This site on a PadR-type transcription regulator (a PadR N-terminal domain-containing protein) poses a mixed chemical problem. Its helices expose nonpolar side chains, a nearby loop offers backbone hydrogen bonds, and a strand region carries lysines and arginine. An antibody Fv has to meet these different surfaces at once. The structures and outcomes here all come from computational prediction of the interface, not from measurement.

Target sequence: MTLNRKFFLGFIRIHILHKASQGEIYGVQMIKELENHGYEVSPGTMYPILHALEREGFLKSRKENVQGKIRKYYRITGKGQKILTESRKKVSELTREIMV

Starting design: VH: EVQLVESGGGLVQPGGSLRLSCAASGFTVSTYRMHWVRQAPGKGLEWVASIDPSGGSTSYADSVKGRFTISADTSKNTAYLQMNSLRAEDTAVYYCARGESPLEDLEYYGGFAYWGQGTLVTVSS VL: DIQMTQSPSSLSASVGDRVTITCRASQSELINVAWYQQKPGKAPKLLIYSDDTLQSGVPSRFSGSRSGTDFTLTISSLQPEDFATYYCQQDRLSSGTFGQGTKVEIK

The two are predicted to dock like this:
């Protein structure tokens, strides 16, 4: 049962880094993006992932006041880009192995 | 102080229409996802609809799709539920509730902490 | 359309009893759950969000937990004011499906 959560969290981390490489992202945006890819994710699951990716040095955030509320925008770091590139290679290899 | 006040409930015949209002204070309705939740007499809670504060995107329960429309008016700080083609099974107390904000900083979020006191809709001939 | 299966539908317990209410969510283990208390004639009151986080002002005898897609609300020592109906809710950005409810009656 809990193995399924751990599997999807890995894919979600790759999705987040990919979107962050294209421009700044924020939590609600990522929840909506993931829903479009078939991932039903609660905010209480998404925000800890973003926090962990920043703590690990893959993302860097800034805060902005938007309509009276604070929004954290995340940008990919050099370390984040490096791990994304390696992850793409591994995903490509895995796809070739199991999608036959 | 965050408050939500529903109004517009009443008696309506099957096939009729009614518009519910949810007047908000203590926050700007355009910065939070607003929800409608209903409860038929003696029954449980049923989520009905929500509206995305920023993009106007809406979501509906299957039981009301095509008949109900949620909207918001920022100038009046009010959310609305337009109910058309009403049926007996739509009889319920209708609550509005404040959901997640796309603009808030990242703590654990979830659940509806703020509710109105509800407005009764009775659909009867 | 994902359903929350909540059990039991009702229970009777004495003051001081430990009470547990369970909820099974959808197939998605990435979804969190909230828990509500509702007394007759009142709007629901949020107790627990994000599976196990206690809402401000809620007594510490209430707690939540999860195992995969199974969620539990626990009242460690039932008080007279705790007789009410309890609901779980699947937490999604754009919606929030409720369980059927559990009526807790004091013996």
């Amino acid at each position: 049962m809990t193995l399924n959560r751990k599997f999807f969290l890995g894919f979600i981390r790759i999705h987040i880094l990919h979107k962050a490489s294209q421009g700044e992202i924020y939590g609600v945006q990522m929840i909506k993006e993931l829903e479009n890819h078939g991932y039903e994710v609660s905010p209480g699951t998404m925000y800890p992932i973003l926090h962990a990716l920043e703590r690990e040095g893959f993302l860097k955030s800034r805060k902005e006041n938007v309509q009276g509320k604070i929004r954290k925008y995340y940008r990919i770091t050099g370390k984040g880009q490096k791990i994304l590139t390696e992850s793409r290679k591994k995903v490509s290899e895995l796809t070739r192995e199991i999608m036959v | 102080e965050v408050q939500l006040v529903e109004s517009g409930g009443g008696l309506v015949q099957p096939g009729g229409s009614l518009r519910l209002s949810c007047a908000a204070s203590g926050f700007t309705v355009s910065t939070y996802r607003m929800h409608w939740v209903r409860q038929a007499p003696g029954k449980g809670l049923e989520w009905v609809a929500s509206i995305d504060p920023s993009g106007g995107s809406t979501s509906y329960a299957d039981s009301v799709k095509g008949r109900f429309t949620i909207s918001a008016d920022t100038s009046k700080n009010t959310a609305y539920l337009q109910m058309n083609s009403l049926r007996a099974e739509d009889t319920a107390v209708y609550y509005c509730a404040r959901g997640e904000s796309p603009l808030e900083d990242l703590e654990y979020y979830g659940g509806f902490a703020y509710w109105g006191q509800g407005t009764l809709v009775t659909v009867s001939s | 359309d994902i359903q929350m299966t909540q059990s039991p539908s009702s229970l009777s317990a004495s003051v001081g009893d430990r009470v547990t209410i369970t909820c099974r969510a959808s197939q998605s283990e990435l979804i969190n759950v909230a828990w509500y208390q509702q007394k007759p004639g009142k709007a629901p009151k949020l107790l627990i969000y994000s599976d196990d986080t206690l809402q401000s002002g809620v007594p510490s005898r209430f707690s939540g937990s999860r195992s995969g897609t199974d969620f539990t609300l626990t009242i460690s020592s039932l008080q007279p004011e705790d007789f009410a109906t309890y609901y779980c809710q699947q937490d999604r950005l754009s919606s929030g499906t409720f369980g059927q409810g559990t009526k807790v009656e004091i013996k």

Numbering runs sequentially along each chain. Antibody residues are labelled heavy or light, and unlabelled residues belong to the target. Each variant is compared with the parent sequence, the best design up to that point.

## Variant 1

The edits are heavy tyrosine 32 to phenylalanine in CDR-H1 and heavy aspartate 52 to serine in CDR-H2. The tyrosine packs against and hydrogen-bonds to Lys69, while the aspartate forms a salt bridge with Lys32. Predicted affinity is much lower, and no reliable pose emerges. Removing a hydroxyl and a charge that both face lysines may explain the drop.

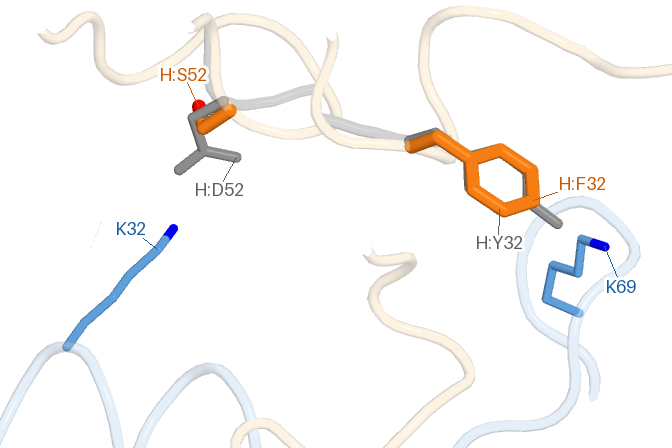
Heavy tyrosine 32 to phenylalanine and aspartate 52 to serine, laid onto the parent pose by Lys32 and Lys69, with old side chains gray, new ones orange and target residues blue. Here and below, any dashes link polar atoms that lie close in one sampled model; the text follows the consensus of the predictions, so the two can differ.

## Variant 2

Heavy aspartate 105 to glutamate, in CDR-H3, accompanies light isoleucine 31 to phenylalanine, in CDR-L1. The aspartate touches Lys72 and pairs backbones with Ile70; the isoleucine rests against Glu40 and Val41. The result is lower predicted affinity and an uncertain pose. Both replacements are larger and may fit poorly.

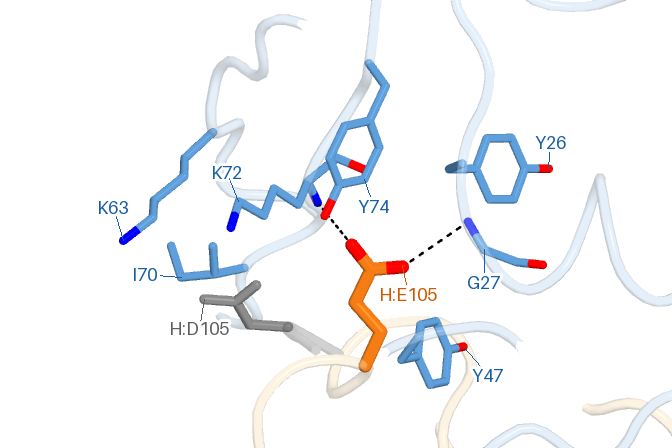
Heavy aspartate 105 to glutamate, near Tyr47, Lys63, Ile70 and Lys72.

## Variant 3

Heavy methionine 34 to isoleucine alters a CDR-H1 residue with no steady target contact. Light aspartate 91 to glutamate alters a CDR-L3 residue whose backbone hydrogen-bonds to Ser42. Predicted affinity is higher, and both edits enter the parent sequence.

Light Glu91 keeps the backbone bond and heavy Ile34 stays off the target. Heavy Tyr32 loses Lys69 and heavy Pro102 loses Arg71, so the contacts do not explain the gain.

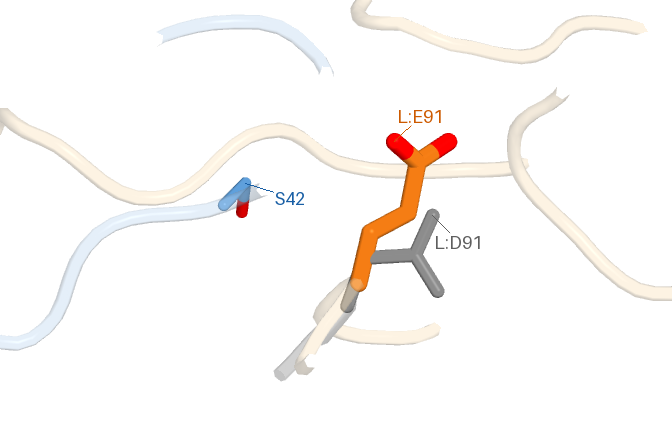
Light aspartate 91 to glutamate, beside Ser42.

## Variant 4

This variant combines heavy aspartate 52 to serine with heavy serine 57 to tyrosine. Neither CDR-H2 residue holds a steady contact in the current parent sequence. Predicted affinity falls sharply, and the pose is unresolved. Both variants with heavy Ser52 fare badly, hinting that the acid matters near the target's lysines, though neither isolates it.

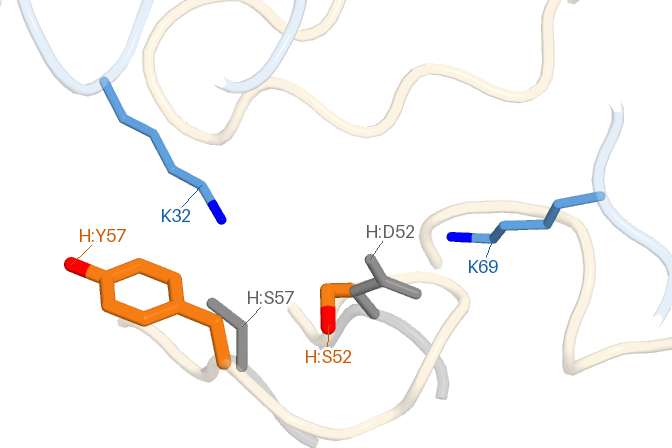
Heavy serine 57 to tyrosine and aspartate 52 to serine, laid onto the parent pose near Lys32 and Lys69.

## Variant 5

Heavy leucine 103 to valine shortens a CDR-H3 residue that now pairs backbones with Ile70. Light isoleucine 31 to asparagine makes the contact with Glu40 and Val41 polar. Together they give lower predicted affinity.

Heavy Val103 only grazes Ile70. Light Asn31 hydrogen-bonds to Ser42 and the Glu40 backbone but leaves Val41. The new bonds may not repay the lost contacts.

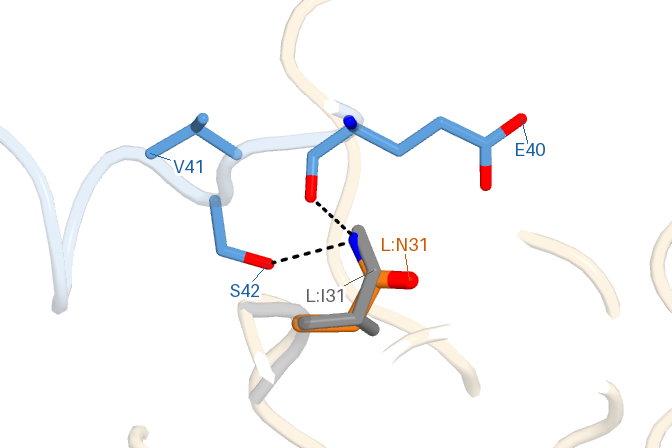
Light isoleucine 31 to asparagine, with Glu40, Val41 and Ser42.

## Variant 6

Here the edits are heavy aspartate 52 to histidine, at a position without steady contact, and heavy proline 102 to arginine, at one that brushes Lys69. Predicted affinity is lower. The contacts hardly change, but losing an acid and adding a base plausibly suits this positive surface poorly.

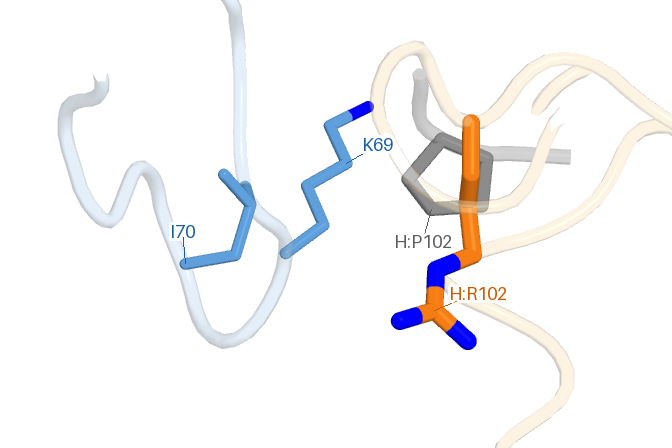
Heavy proline 102 to arginine, near Lys69 and Ile70.

## Variant 7

Light isoleucine 31 to serine comes with light leucine 93 to isoleucine. The first position touches Glu40 and Val41; the second, in CDR-L3, lies against Val28, Ile31 and Lys32. This pair lowers predicted affinity.

Light Ser31 trades its packing for a bond to the Glu40 backbone. Light Ile93 keeps Ile31 and reaches Pro43 but leaves Val28 and Lys32, while light Ser28 and Glu29 also lose contacts. A poorer nonpolar fit is a likely cause.

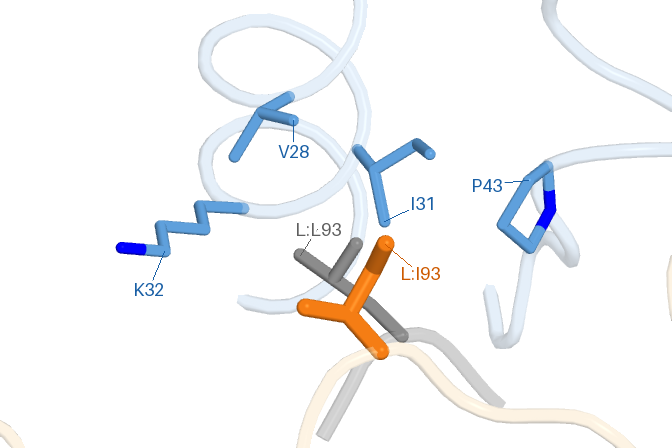
Light leucine 93 to isoleucine, among Val28, Ile31, Lys32 and Pro43.

## Variant 8

The edits are heavy threonine 31 to arginine, heavy serine 54 to alanine and light leucine 93 to serine. The threonine packs against Lys69, the serine skims it, and the leucine covers Val28, Ile31 and Lys32. Predicted affinity is far lower.

Heavy Ala54 packs against Lys69, but heavy Arg31 holds no contact and light Ser93 scarcely reaches the target. Uncovering the nonpolar patch and adding positive charge near a lysine could both contribute.

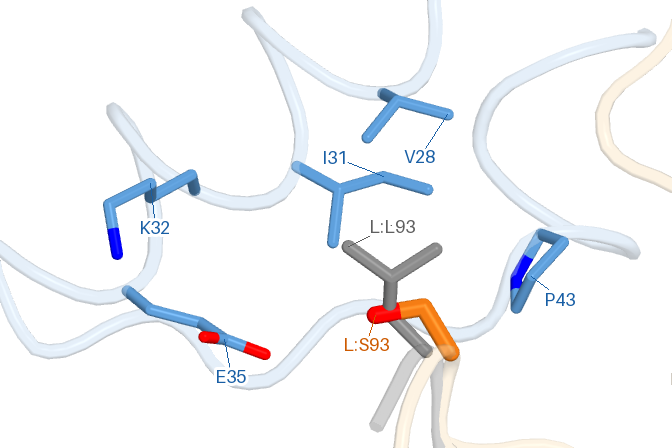
Light leucine 93 to serine, with Val28, Ile31, Lys32, Glu35 and Pro43.

## Variant 9

Aromatic rings arrive through heavy leucine 103 to tryptophan, light serine 28 to tyrosine and light isoleucine 31 to phenylalanine. The old residues contact, respectively, the Ile70 backbone, the Glu40 backbone, and Glu40 with Val41. Predicted affinity comes out lower.

Heavy Trp103 lies against Lys69 and Arg71 without the backbone bond. Light Tyr28 loses contact and light Phe31 makes only glancing ones, suggesting that the rings do not seat well.

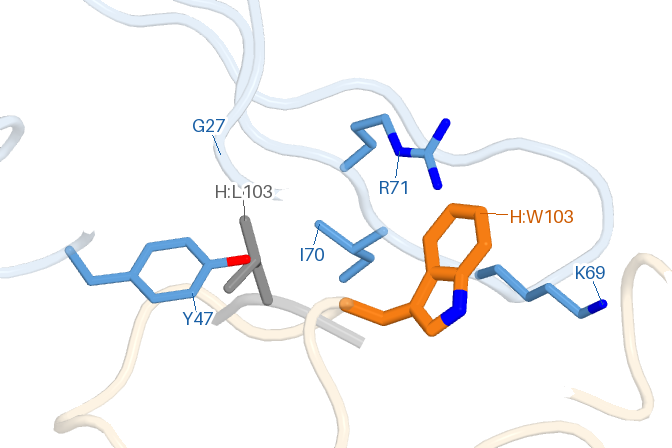
Heavy leucine 103 to tryptophan, near Tyr47, Lys69, Ile70 and Arg71.

## Variant 10

Heavy threonine 31 to aspartate changes a neighbor of Lys69, and light leucine 93 to tryptophan enlarges the residue on Val28, Ile31 and Lys32. The variant has lower predicted affinity.

Heavy Asp31 forms no salt bridge or other steady contact. Light Trp93 misses Val28, as isoleucine and serine do, so leucine's shape may matter more than nonpolar bulk.

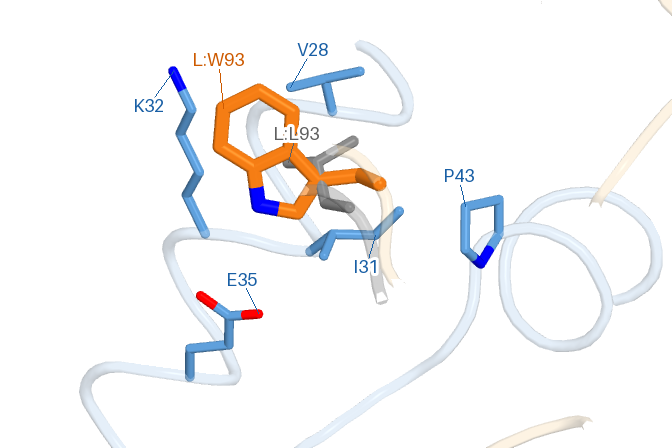
Light leucine 93 to tryptophan, with Val28, Ile31, Lys32 and Pro43.

## Variant 11

This variant carries heavy serine 30 to glycine, heavy leucine 103 to tyrosine and light asparagine 32 to aspartate. The serine grazes Lys69 and the leucine bonds to the Ile70 backbone. The asparagine hydrogen-bonds to Ser42 and Thr45 and packs against Gly44. Predicted affinity is lower.

Light Asp32 keeps those hydrogen bonds and adds a salt bridge to Arg5, and nearby light residues reach Leu3. However, Gly44 packing is lost, light Leu30 leaves Phe8, heavy Gly30 has no contact, and heavy Tyr103 trades Ile70 for Lys69 and Arg71. These losses may outweigh the gains.

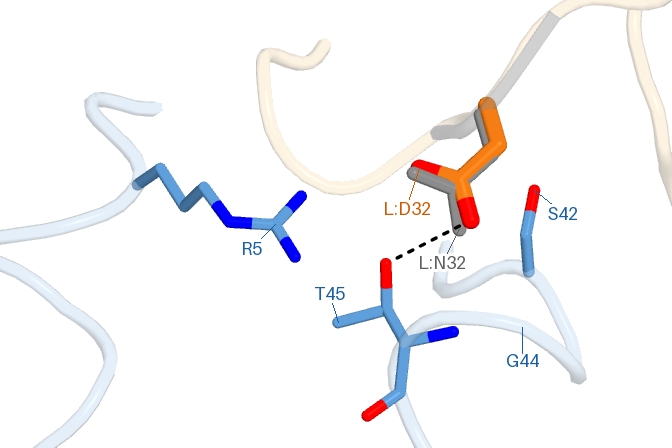
Light asparagine 32 to aspartate, with Arg5, Ser42, Gly44 and Thr45.

## Variant 12

Heavy serine 30 to tyrosine replaces a faint contact with Lys69, and light isoleucine 31 to glutamate replaces the packing on Glu40 and Val41. Predicted affinity drops. Heavy Tyr30 merely brushes Gln67, while light Glu31 leaves Val41 and sits close to Glu40, where the like charges probably repel.

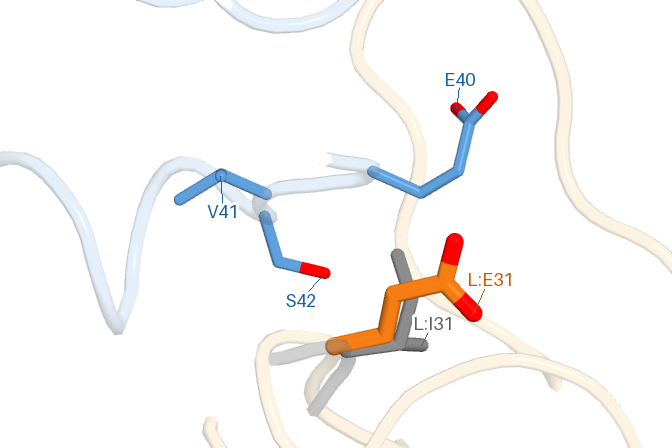
Light isoleucine 31 to glutamate, beside Glu40, Val41 and Ser42.

## Variant 13

The edits are heavy aspartate 105 to methionine and light asparagine 32 to arginine. The aspartate now touches Lys63 and forms a salt bridge with Lys72; the asparagine sits against Ser42, Gly44 and Thr45. Predicted affinity is much lower, with no dependable pose. Methionine cannot form the salt bridge, and arginine may crowd a compact polar site near Arg5.

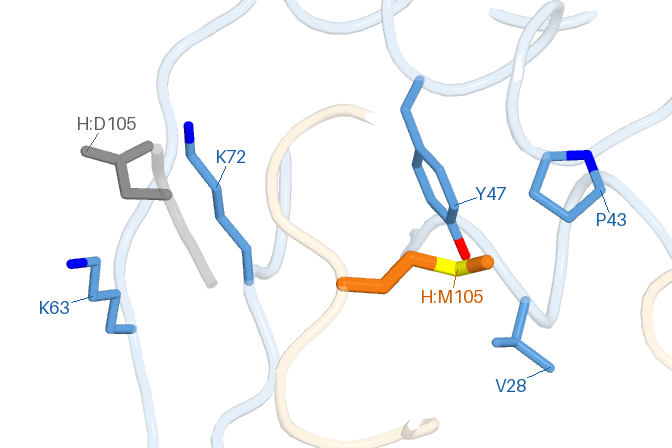
Heavy aspartate 105 to methionine, laid onto the parent pose near Tyr47, Lys63 and Lys72.

## Variant 14

Heavy glycine 55 to glutamate, in CDR-H2, joins heavy glycine 99 to proline and heavy leucine 106 to aspartate, in CDR-H3. None of the old residues has a steady contact. Predicted affinity rises, and all these edits carry forward.

Heavy Glu55 forms a salt bridge with Arg71, as does the unedited heavy Glu104. Heavy Asp106 bridges to Lys72 and hydrogen-bonds to His51 and Tyr74. Heavy Pro99 stays off the target but may stiffen the loop. Charge pairing is a likely benefit, though the credit cannot be divided.

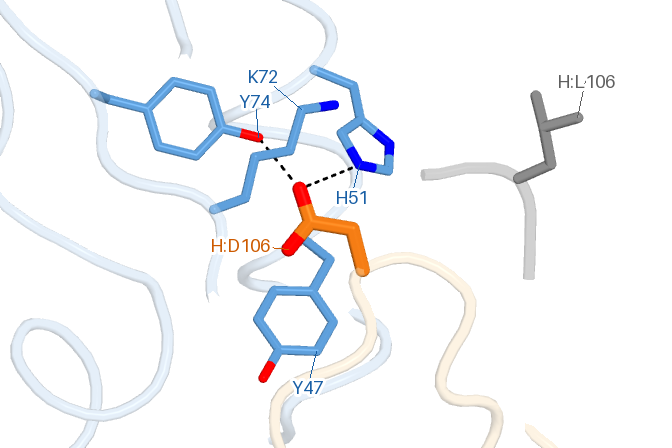
Heavy leucine 106 to aspartate, with the old binder laid onto the new pose beside Tyr47, His51, Lys72 and Tyr74.

## Variant 15

Heavy glutamate 55 to glutamine neutralizes a partner of Arg71. Light serine 50 to glutamate adds charge at a CDR-L2 position that grazes Gly44. Predicted affinity is far lower, and the pose is uncertain. The missing salt bridge could be responsible, as could an acid with no obvious partner beside Gly44.

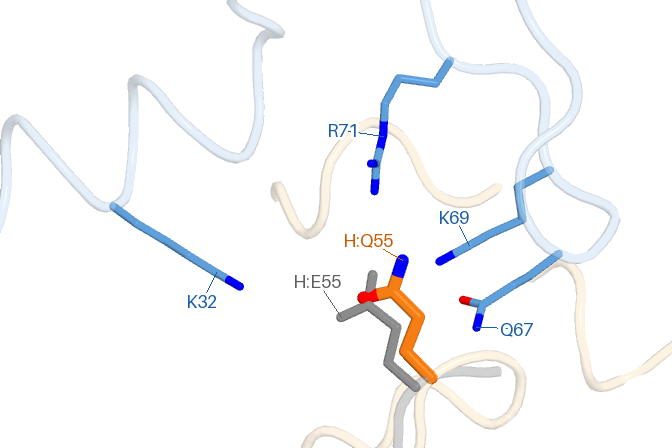
Heavy glutamate 55 to glutamine, laid onto the parent pose near Lys32, Gln67, Lys69 and Arg71.

## Variant 16

Heavy glutamate 100 to asparagine and heavy tyrosine 109 to glutamine change CDR-H3 residues that currently lack steady contacts. Predicted affinity is higher, and both edits are kept.

Neither new residue holds the target. Heavy Asp105 takes over His51 from heavy Asp106 and also packs against Tyr47, suggesting an indirect effect on how the loop settles.

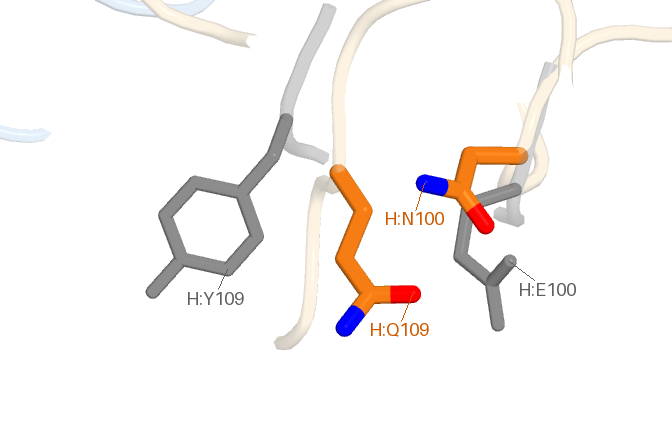
Heavy glutamate 100 to asparagine and tyrosine 109 to glutamine, with no target residue close enough to draw.

## The resulting design

The best design is variant 16, which also carries the edits of variants 3 and 14. Its predicted affinity is much higher than that of the starting design, and its modelled interface is confident.

Final sequence: VH: EVQLVESGGGLVQPGGSLRLSCAASGFTVSTYRIHWVRQAPGKGLEWVASIDPSEGSTSYADSVKGRFTISADTSKNTAYLQMNSLRAEDTAVYYCARPNSPLEDDEYQGGFAYWGQGTLVTVSS VL: DIQMTQSPSSLSASVGDRVTITCRASQSELINVAWYQQKPGKAPKLLIYSDDTLQSGVPSRFSGSRSGTDFTLTISSLQPEDFATYYCQQERLSSGTFGQGTKVEIK

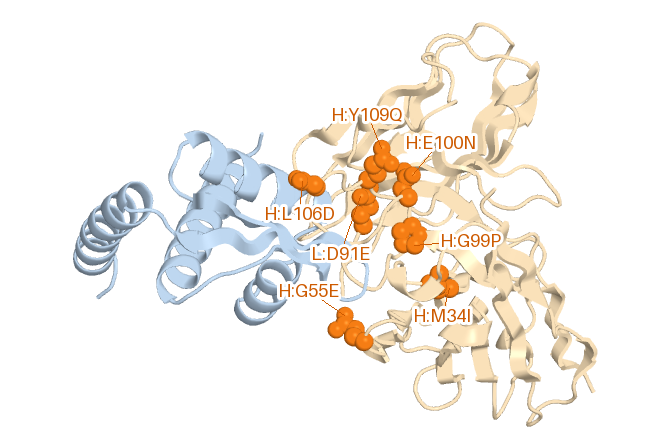
The whole final complex, with the target pale blue, the binder pale orange and side chains that differ from the start as orange spheres.

## What this target wants

On the light chain, the predictions favor keeping the starting contacts. Light Leu30 sits among Phe8, Leu9 and Ile12, light Ile31 covers Glu40 and Val41, and light Leu93 covers Val28, Ile31 and Lys32. These positions appear to want medium-sized aliphatic side chains. Light Asn32 supplies compact hydrogen bonding to Ser42 and Thr45, and light Arg92 pairs with Glu40.

On the heavy chain, they favor acids facing the basic strand region. In the final model, heavy Asp52 pairs with Lys69, heavy Glu104 with Arg71 and heavy Asp106 with Lys63, while heavy Asp105 bonds to His51 and Tyr74. Heavy Leu103 and Tyr108 add packing around Pro43. The heavy Glu55 salt bridge does not persist, so exact pairings are less certain than the overall charge match.

Because edits always come in groups, the cautions are inferences. The predictions disfavor removing heavy Asp52 or Asp105, adding arginine near Lys69, placing an acid against Glu40, and swapping light Ile31, light Leu93 or heavy Leu103 for aromatic or smaller side chains.